Interviewer: The target is the glutaredoxin-like domain (DUF836) from the pseudomallei group: MSSAARFTLYGRGWCHLCDDMRDALAPVAAEFSAGVDYVDIDADPALVARYDEDVPVLLLDGIEVCRHRFDDARVREALARRAP

The starting nanobody, numbered sequentially along its chain, is: QVQLQESGGGLVQPGGSLRLSCAASGLTFSIYAFGWFRQAPGKEREFVAMISPSGSRTDYADSVKGRFTISRDNGKNTVYLQMDSLKPEDTAVYYCAAINVRYYPFYSYDDFDSWGQGTQVTVSS

Computed backbone of the complex, before any changes:
């Protein structure tokens, strides 16, 4: 339980790339029983300062995997390296 | 409880201008996105404009682009819709709407859950 993979997806509303990343991630996260935290950066000025021009940004266990577009190969590689 | 109160509607001739205001209370204004919607008699409510919590991102329906401008004043907890070059087809009840973006990440126009009572705009020759 405490070792389950956890994604964080930084994005925002009215963002086609963010929606695309969310939609692509969901089935992969489900396949690996990974949790996903969806975070809208517009709710937090510190996150806007950090990610404003960069969303969507996808992290696995706090380490960035890809941004802007979902990269299936990198995501699956990162999940594999994490090891059950 | 979130309360939204629109004002500034009225009767105007084609080509004229109006400025709508939406006073918001019962909320933390800085984490809400706002939108304007309108509904003409016998038609479905339609999206007009939206503005992000910081005010840095806006979007508009194609039918109003270049004529309408949404803005917000976080010091006054008020959202505005400046309507220029008004046409008879702009005649409708205009509604202010709001959504908490912290609770509803990745929202779109059909996710707004707080609504005002509406203000009538009539464009008549």
């Amino acid at each position: 339980m405490s070792s389950a993979a956890r994604f964080t997806l930084y994005g925002r509303g009215w963002c086609h790339l963010c929606d695309d990343m969310r939609d692509a991630l969901a089935p992969v996260a489900a396949e690996f029983s990974a949790g996903v935290d969806y975070v809208d950066i517009d709710a937090d000025p510190a996150l806007v300062a950090r990610y404003d021009e960069d969303v969507p940004v996808l992290l696995l266990d706090g380490i960035e995997v890809c941004r802007h577009r979902f990269d299936d190969a990198r995501v699956r590689e990162a999940l594999a390296r994490r090891a059950p | 409880q979130v309360q939204l109160q629109e004002s500034g509607g009225g009767l105007v001739q084609p080509g004229g201008s109006l400025r709508l205001s939406c006073a918001a209370s019962g909320l933390t204004f800085s984490i809400y996105a706002f939108g304007w919607f309108r509904q003409a008699p016998g038609k479905e409510r339609e999206f007009v404009a939206m503005i992000s919590p910081s005010g840095s991102r806006t979007d508009y329906a194609d039918s109003v682009k270049g004529r309408f401008t949404i803005s917000r004043d976080n010091g006054k907890n008020t959202v505005y819709l400046q309507m220029d070059s008004l046409k008879p087809e702009d005649t409708a009840v205009y509604y202010c709407a709001a959504i908490n973006v912290r609770y509803y990440p990745f929202y779109s126009y059909d996710d707004f859950d707080s609504w005002g009572q509406g203000t009538q705009v009539t464009v008549s020759s």

Designer: All the structures and outcomes here are computed predictions, and none has been tested by experiment.

Interviewer: The first mutation is R102S, in the binder's CDR3. The arginine rests against the target's A43 and hydrogen-bonds to its backbone. Is the mutant predicted to out-bind the starting design?

Designer: No, it ties, so the starting design remains the current lead. Serine loses the hydrogen bond and only grazes A43, which suggests that this contact contributes little.

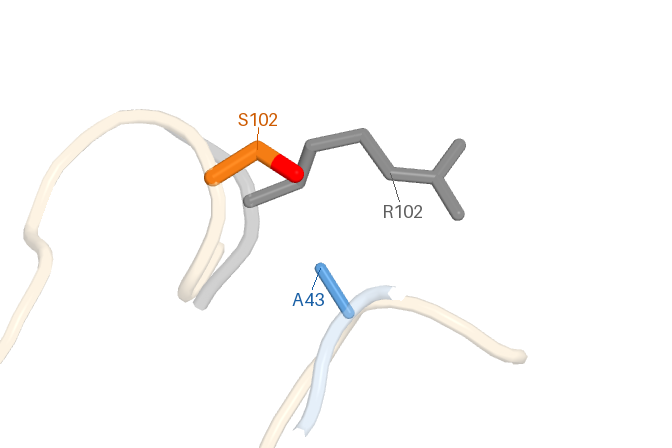
R102S beside the target's A43, with the old side chain in gray, the new one in orange and target residues in blue. Throughout, dashed lines are the polar contacts of just the one model drawn; the discussion ignores those that don't recur across predictions.

Interviewer: Also in CDR3, I99 has no consistent contact with the target. Does I99K cost us any predicted binding?

Designer: Yes, binding is lost, and the mutant cannot be placed reliably on the target. The contacts don't explain this, though the isoleucine may support the loop in a way that a charged lysine cannot.

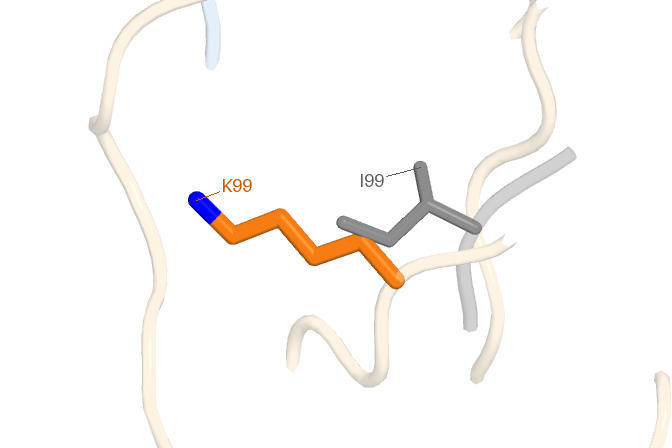
I99K, with no target residue near enough to be drawn.

Interviewer: Y107, in CDR3, lies against the target's G13 and W14, and its backbone hydrogen-bonds to that of W14. Is Y107V expected to weaken or strengthen the association?

Designer: It weakens it in the prediction, leaving the binding mode uncertain. Valine branches close to the main chain and may suit the local backbone shape poorly.

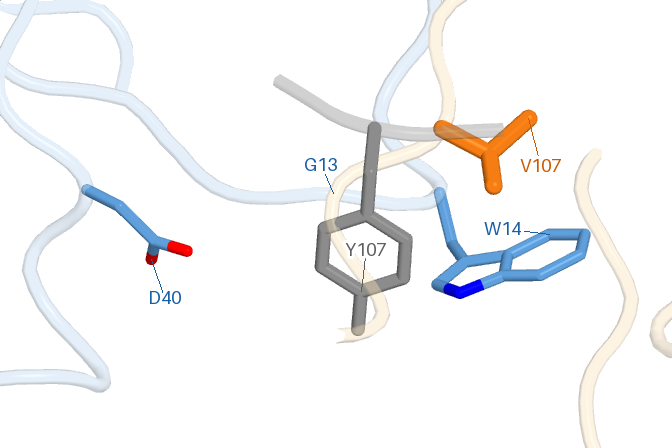
Y107V with the target's G13, W14 and D40.

Interviewer: In CDR2, P53 sits against the target's D42. Would P53Y count as an affinity-maturing change in the prediction?

Designer: No, it erodes predicted affinity, and no dependable complex emerges. A large ring probably has too little room beside the target helix that holds D42.

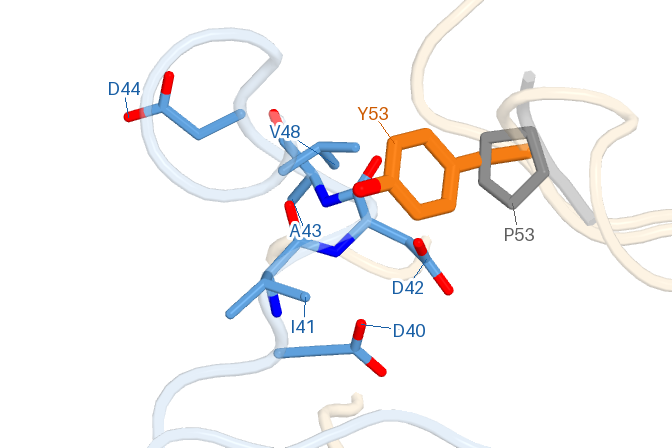
P53Y laid onto the earlier design's pose, with the target's D40 through D44 and V48.

Interviewer: Back in CDR3, F106 nestles among the target's L9, G11, R12, R22 and Y38, with a backbone hydrogen bond to D40. Does F106Q reduce predicted affinity?

Designer: Yes, it seems to decrease, and the binder's position becomes doubtful. A flexible, polar glutamine is likely a poor substitute for a flat, nonpolar ring against leucine, tyrosine and the carbon stretches of the arginines.

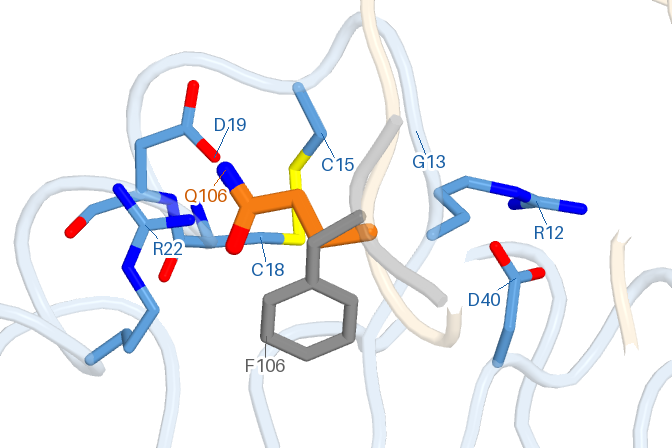
F106Q laid onto the earlier design's pose, with target residues including R12, C18, R22 and D40.

Interviewer: F112, late in CDR3, touches the target's W14. I'd welcome your opinion on whether F112L pushes predicted affinity up or down.

Designer: Down, with no trustworthy arrangement of the two proteins. Leucine is still hydrophobic, so the loss hints that the size or flatness of the ring matters next to the tryptophan.

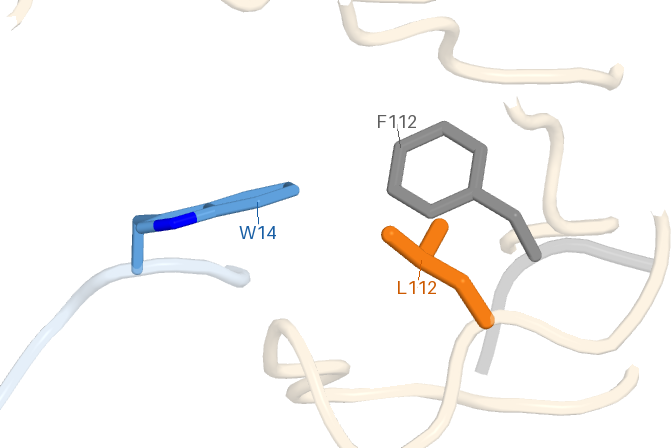
F112L beside the target's W14.

Interviewer: F106H puts a different ring where the binder's phenylalanine meets the target's L9, G11, R12, R22 and Y38. Can it out-bind the current lead in the prediction?

Designer: No, it falls short, and how it would dock is unclear. Histidine is smaller and more polar, so being aromatic is apparently not enough here.

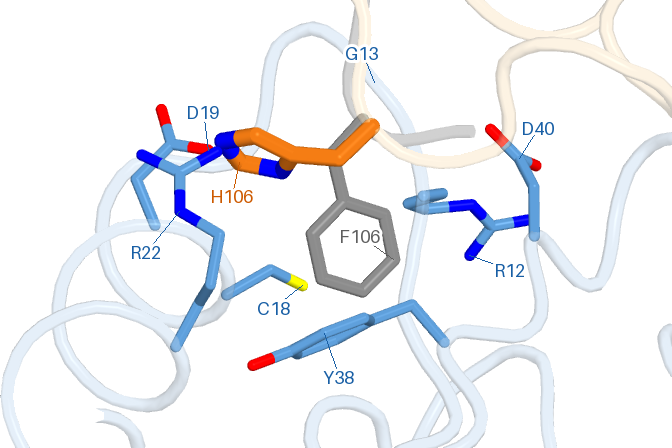
F106H laid onto the earlier design's pose, with target residues including R12, R22, Y38 and D40.

Interviewer: F106N replaces that same phenylalanine, between the target's L9 and its arginines, with a short amide. Is there a predicted cost in binding?

Designer: Yes, binding is lost, again without a convincing placement. Like glutamine and histidine, asparagine probably brings polar atoms to a patch that prefers nonpolar cover.

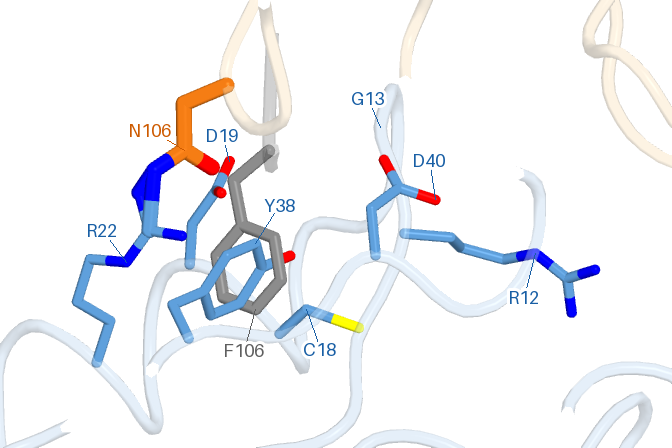
F106N with target residues including R12, R22, Y38 and D40.

Interviewer: Y109, in CDR3, also leans on the target's W14. Does Y109F weaken or strengthen the modelled association?

Designer: It strengthens it, and this mutant becomes the current lead. Phenylalanine keeps the W14 contact, so the contacts alone don't account for the gain. The tyrosine hydroxyl makes no hydrogen bond to the target, and removing it may spare the cost of shielding a polar group from water.

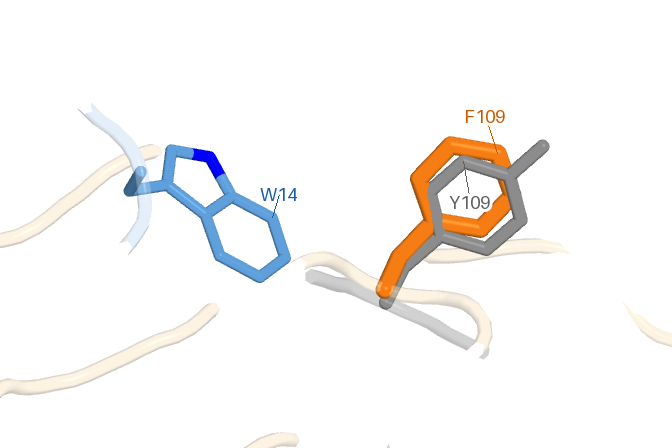
Y109F beside the target's W14.

Interviewer: On that background, take P105K. This CDR3 proline lies against the target's Y38 and D40. Would the mutation be expected to mature affinity?

Designer: No, predicted affinity erodes sharply, and the complex is no longer well defined. Lysine might in principle pair with D40, but proline's compact fit on the target's strand, and its restraint of the loop just before the binder's F106, probably matter more.

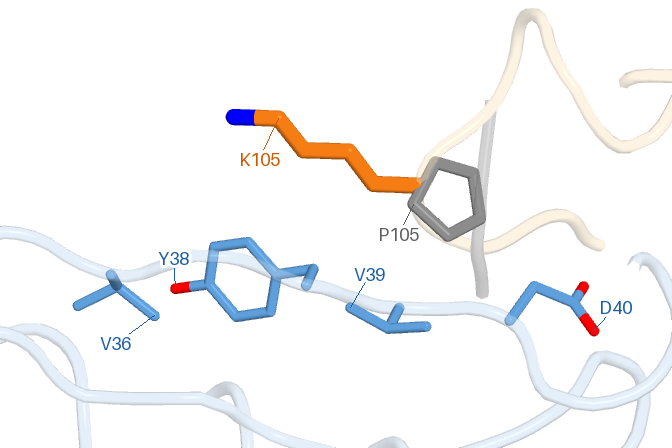
P105K with the target's V36, Y38, V39 and D40.

Interviewer: P53A returns to the CDR2 proline that touches the target's D42. Does it reduce the binder's predicted affinity?

Designer: No, affinity seems to increase, and the current lead now carries P53A/Y109F. Alanine still touches D42. The binder's S54 gains contact and a hydrogen bond with that aspartate, while the binder's R57 gives up its salt bridge to it. A small, less restrictive residue may let CDR2 settle around D42, where tyrosine was probably too bulky.

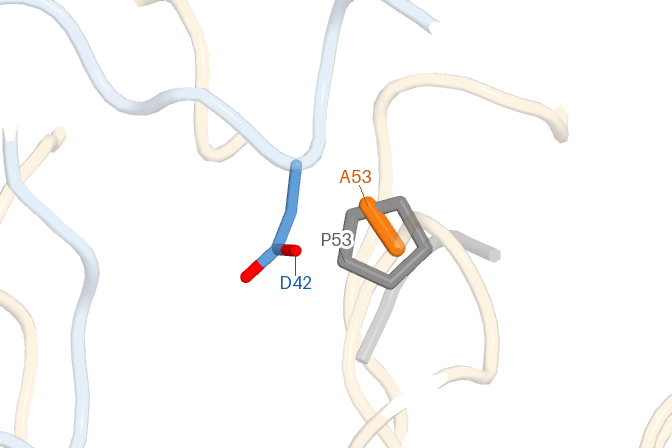
P53A beside the target's D42.

Interviewer: In this lead, the binder's F106 touches the target's L9, G11, C18, R22 and Y38. In your view, does F106Y move predicted affinity up or down?

Designer: Down, by a large margin. Tyrosine hydrogen-bonds to the backbone of L9 and keeps most of the same neighbors, exchanging C18 for R12. That bond may not repay burying the hydroxyl or shifting the ring. Every substitute tried here is more polar than phenylalanine, and each fares worse.

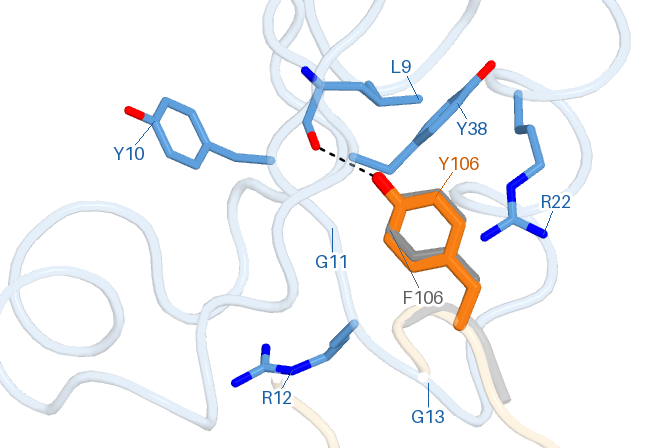
F106Y with target residues including L9, G11, R12, R22 and Y38.

Interviewer: S56, in CDR2, only brushes the target's R12, D42 and D52. Is S56Y predicted to out-bind the current lead?

Designer: No, it falls short. The tyrosine reaches the target's V48, but the light contacts with those charged residues disappear. A small polar side chain seems a better match for this edge of the site.

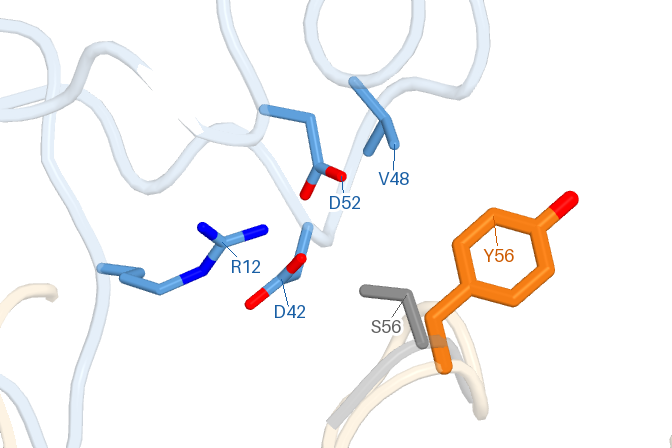
S56Y with the target's R12, D42, V48 and D52.

Interviewer: D59, also in CDR2, touches the target's W14 and hydrogen-bonds to it. Does D59W cost anything in modelled binding?

Designer: Yes, a great deal. The new tryptophan touches W14 without the hydrogen bond. The binder's R57 also loses its bond to the W14 backbone, and the binder's F112 loses contact with W14. The extra bulk probably disturbs the way these residues surround the target's ring.

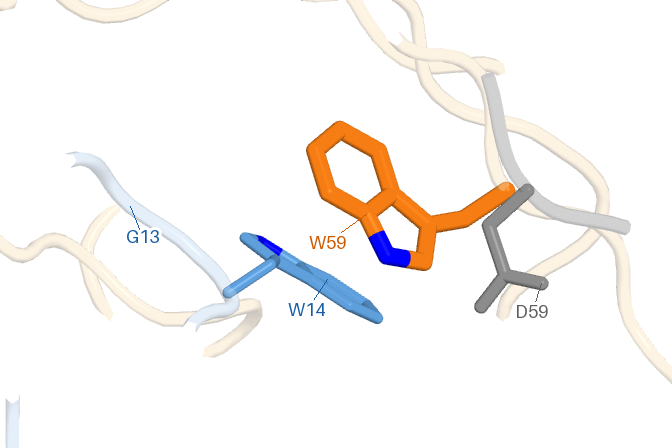
D59W with the target's G13 and W14.

Interviewer: The binder's S52, in CDR2, sits against the target's D42. Should we expect S52Y to weaken or strengthen the association?

Designer: It is predicted to weaken it greatly, and no credible docking remains. As at neighboring position 53, a tyrosine probably crowds the close approach to D42.

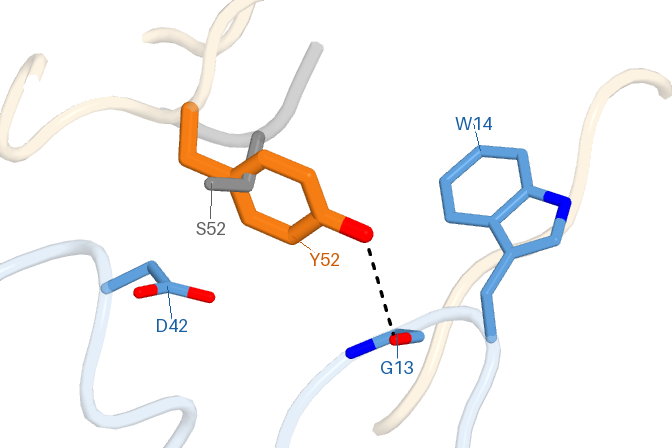
S52Y with the target's G13, W14 and D42.

Interviewer: F112Y adds a hydroxyl to the CDR3 ring that rests on the target's W14. Would you call that affinity-maturing, going by the prediction?

Designer: No, predicted affinity stays flat, and the current lead is unchanged. Tyrosine hydrogen-bonds to W14, while the binder's D59 loses both its bond and its contact there, so the changes may cancel. Given the loss with leucine, this position seems to prefer an aromatic ring.

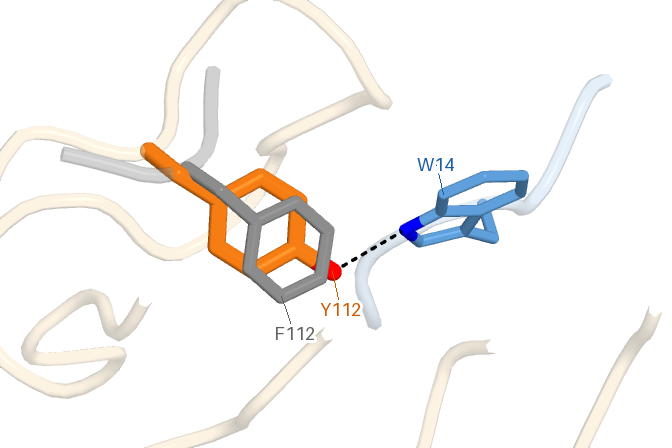
F112Y beside the target's W14.

Interviewer: Y107P changes the CDR3 tyrosine that lies on the target's G13 and W14 and shares a backbone hydrogen bond with W14. Does it reduce predicted affinity?

Designer: No, affinity seems to increase greatly, making this the current lead. Proline keeps both contacts and the backbone bond, presumably through its carbonyl. The binder's A33, in CDR1, now meets W14, and its F106 gains the target's Y10 and R12. Meanwhile the binder's D59 and framework F47 lose touch with W14. Proline may hold the loop in a fitting shape, which valine would not enforce. Since D59's bond can go, the harm from D59W looks more like crowding.

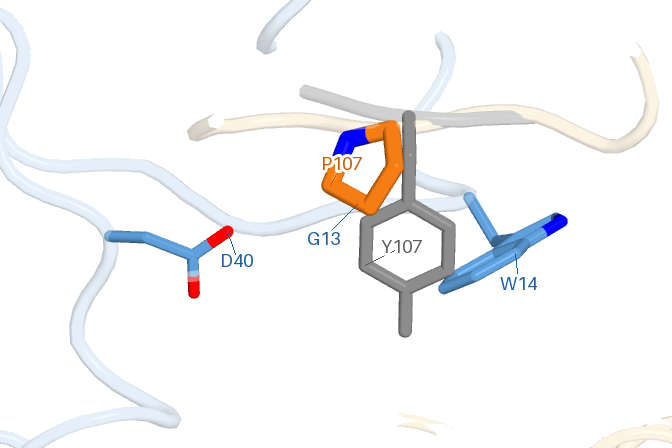
Y107P with the target's G13, W14 and D40.

Interviewer: Which design comes out best overall?

Designer: The one carrying P53A/Y107P/Y109F. It has a confidently modelled interface and is predicted to bind far better than the starting nanobody. Its sequence is: QVQLQESGGGLVQPGGSLRLSCAASGLTFSIYAFGWFRQAPGKEREFVAMISASGSRTDYADSVKGRFTISRDNGKNTVYLQMDSLKPEDTAVYYCAAINVRYYPFPSFDDFDSWGQGTQVTVSS

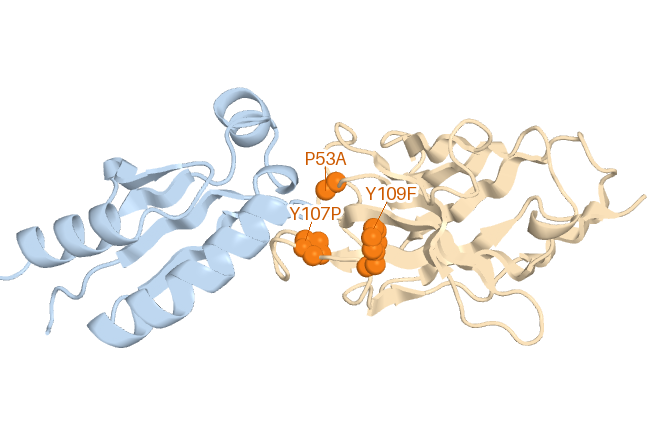
The whole final complex, with the target in pale blue, the binder in pale orange and the side chains that differ from the start as orange spheres.

Interviewer: What does this target want from a binder?

Designer: The predictions favor phenylalanine at binder position 106, covering the target's L9 through R12 and Y38 through D40, with a backbone hydrogen bond to D40. They favor a proline on either side of it: P105 against the target's Y38 and D40, and P107 against its G13 and W14.

The target's W14 is best served by mostly nonpolar surroundings, provided by the binder's A33, M50, P107 and an aromatic ring at 112, while the binder's R57 bonds to its backbone. Phenylalanine is preferred to tyrosine at 109, although it has no steady target contact in the final complex.

Near the target's D42 and R12, the predictions favor small CDR2 residues: serine at 52, alanine at 53, and S54 and S56 to hydrogen-bond to D42 and R12 respectively. Binder position 102 accepts either arginine or serine.

They disfavor more polar residues at binder position 106, large rings at 52, 53, 56 and 59, lysine at 99 or 105, valine at 107 and leucine at 112. On this surface, close fit and loop shape appear to count for more than an added hydrogen bond or a larger side chain.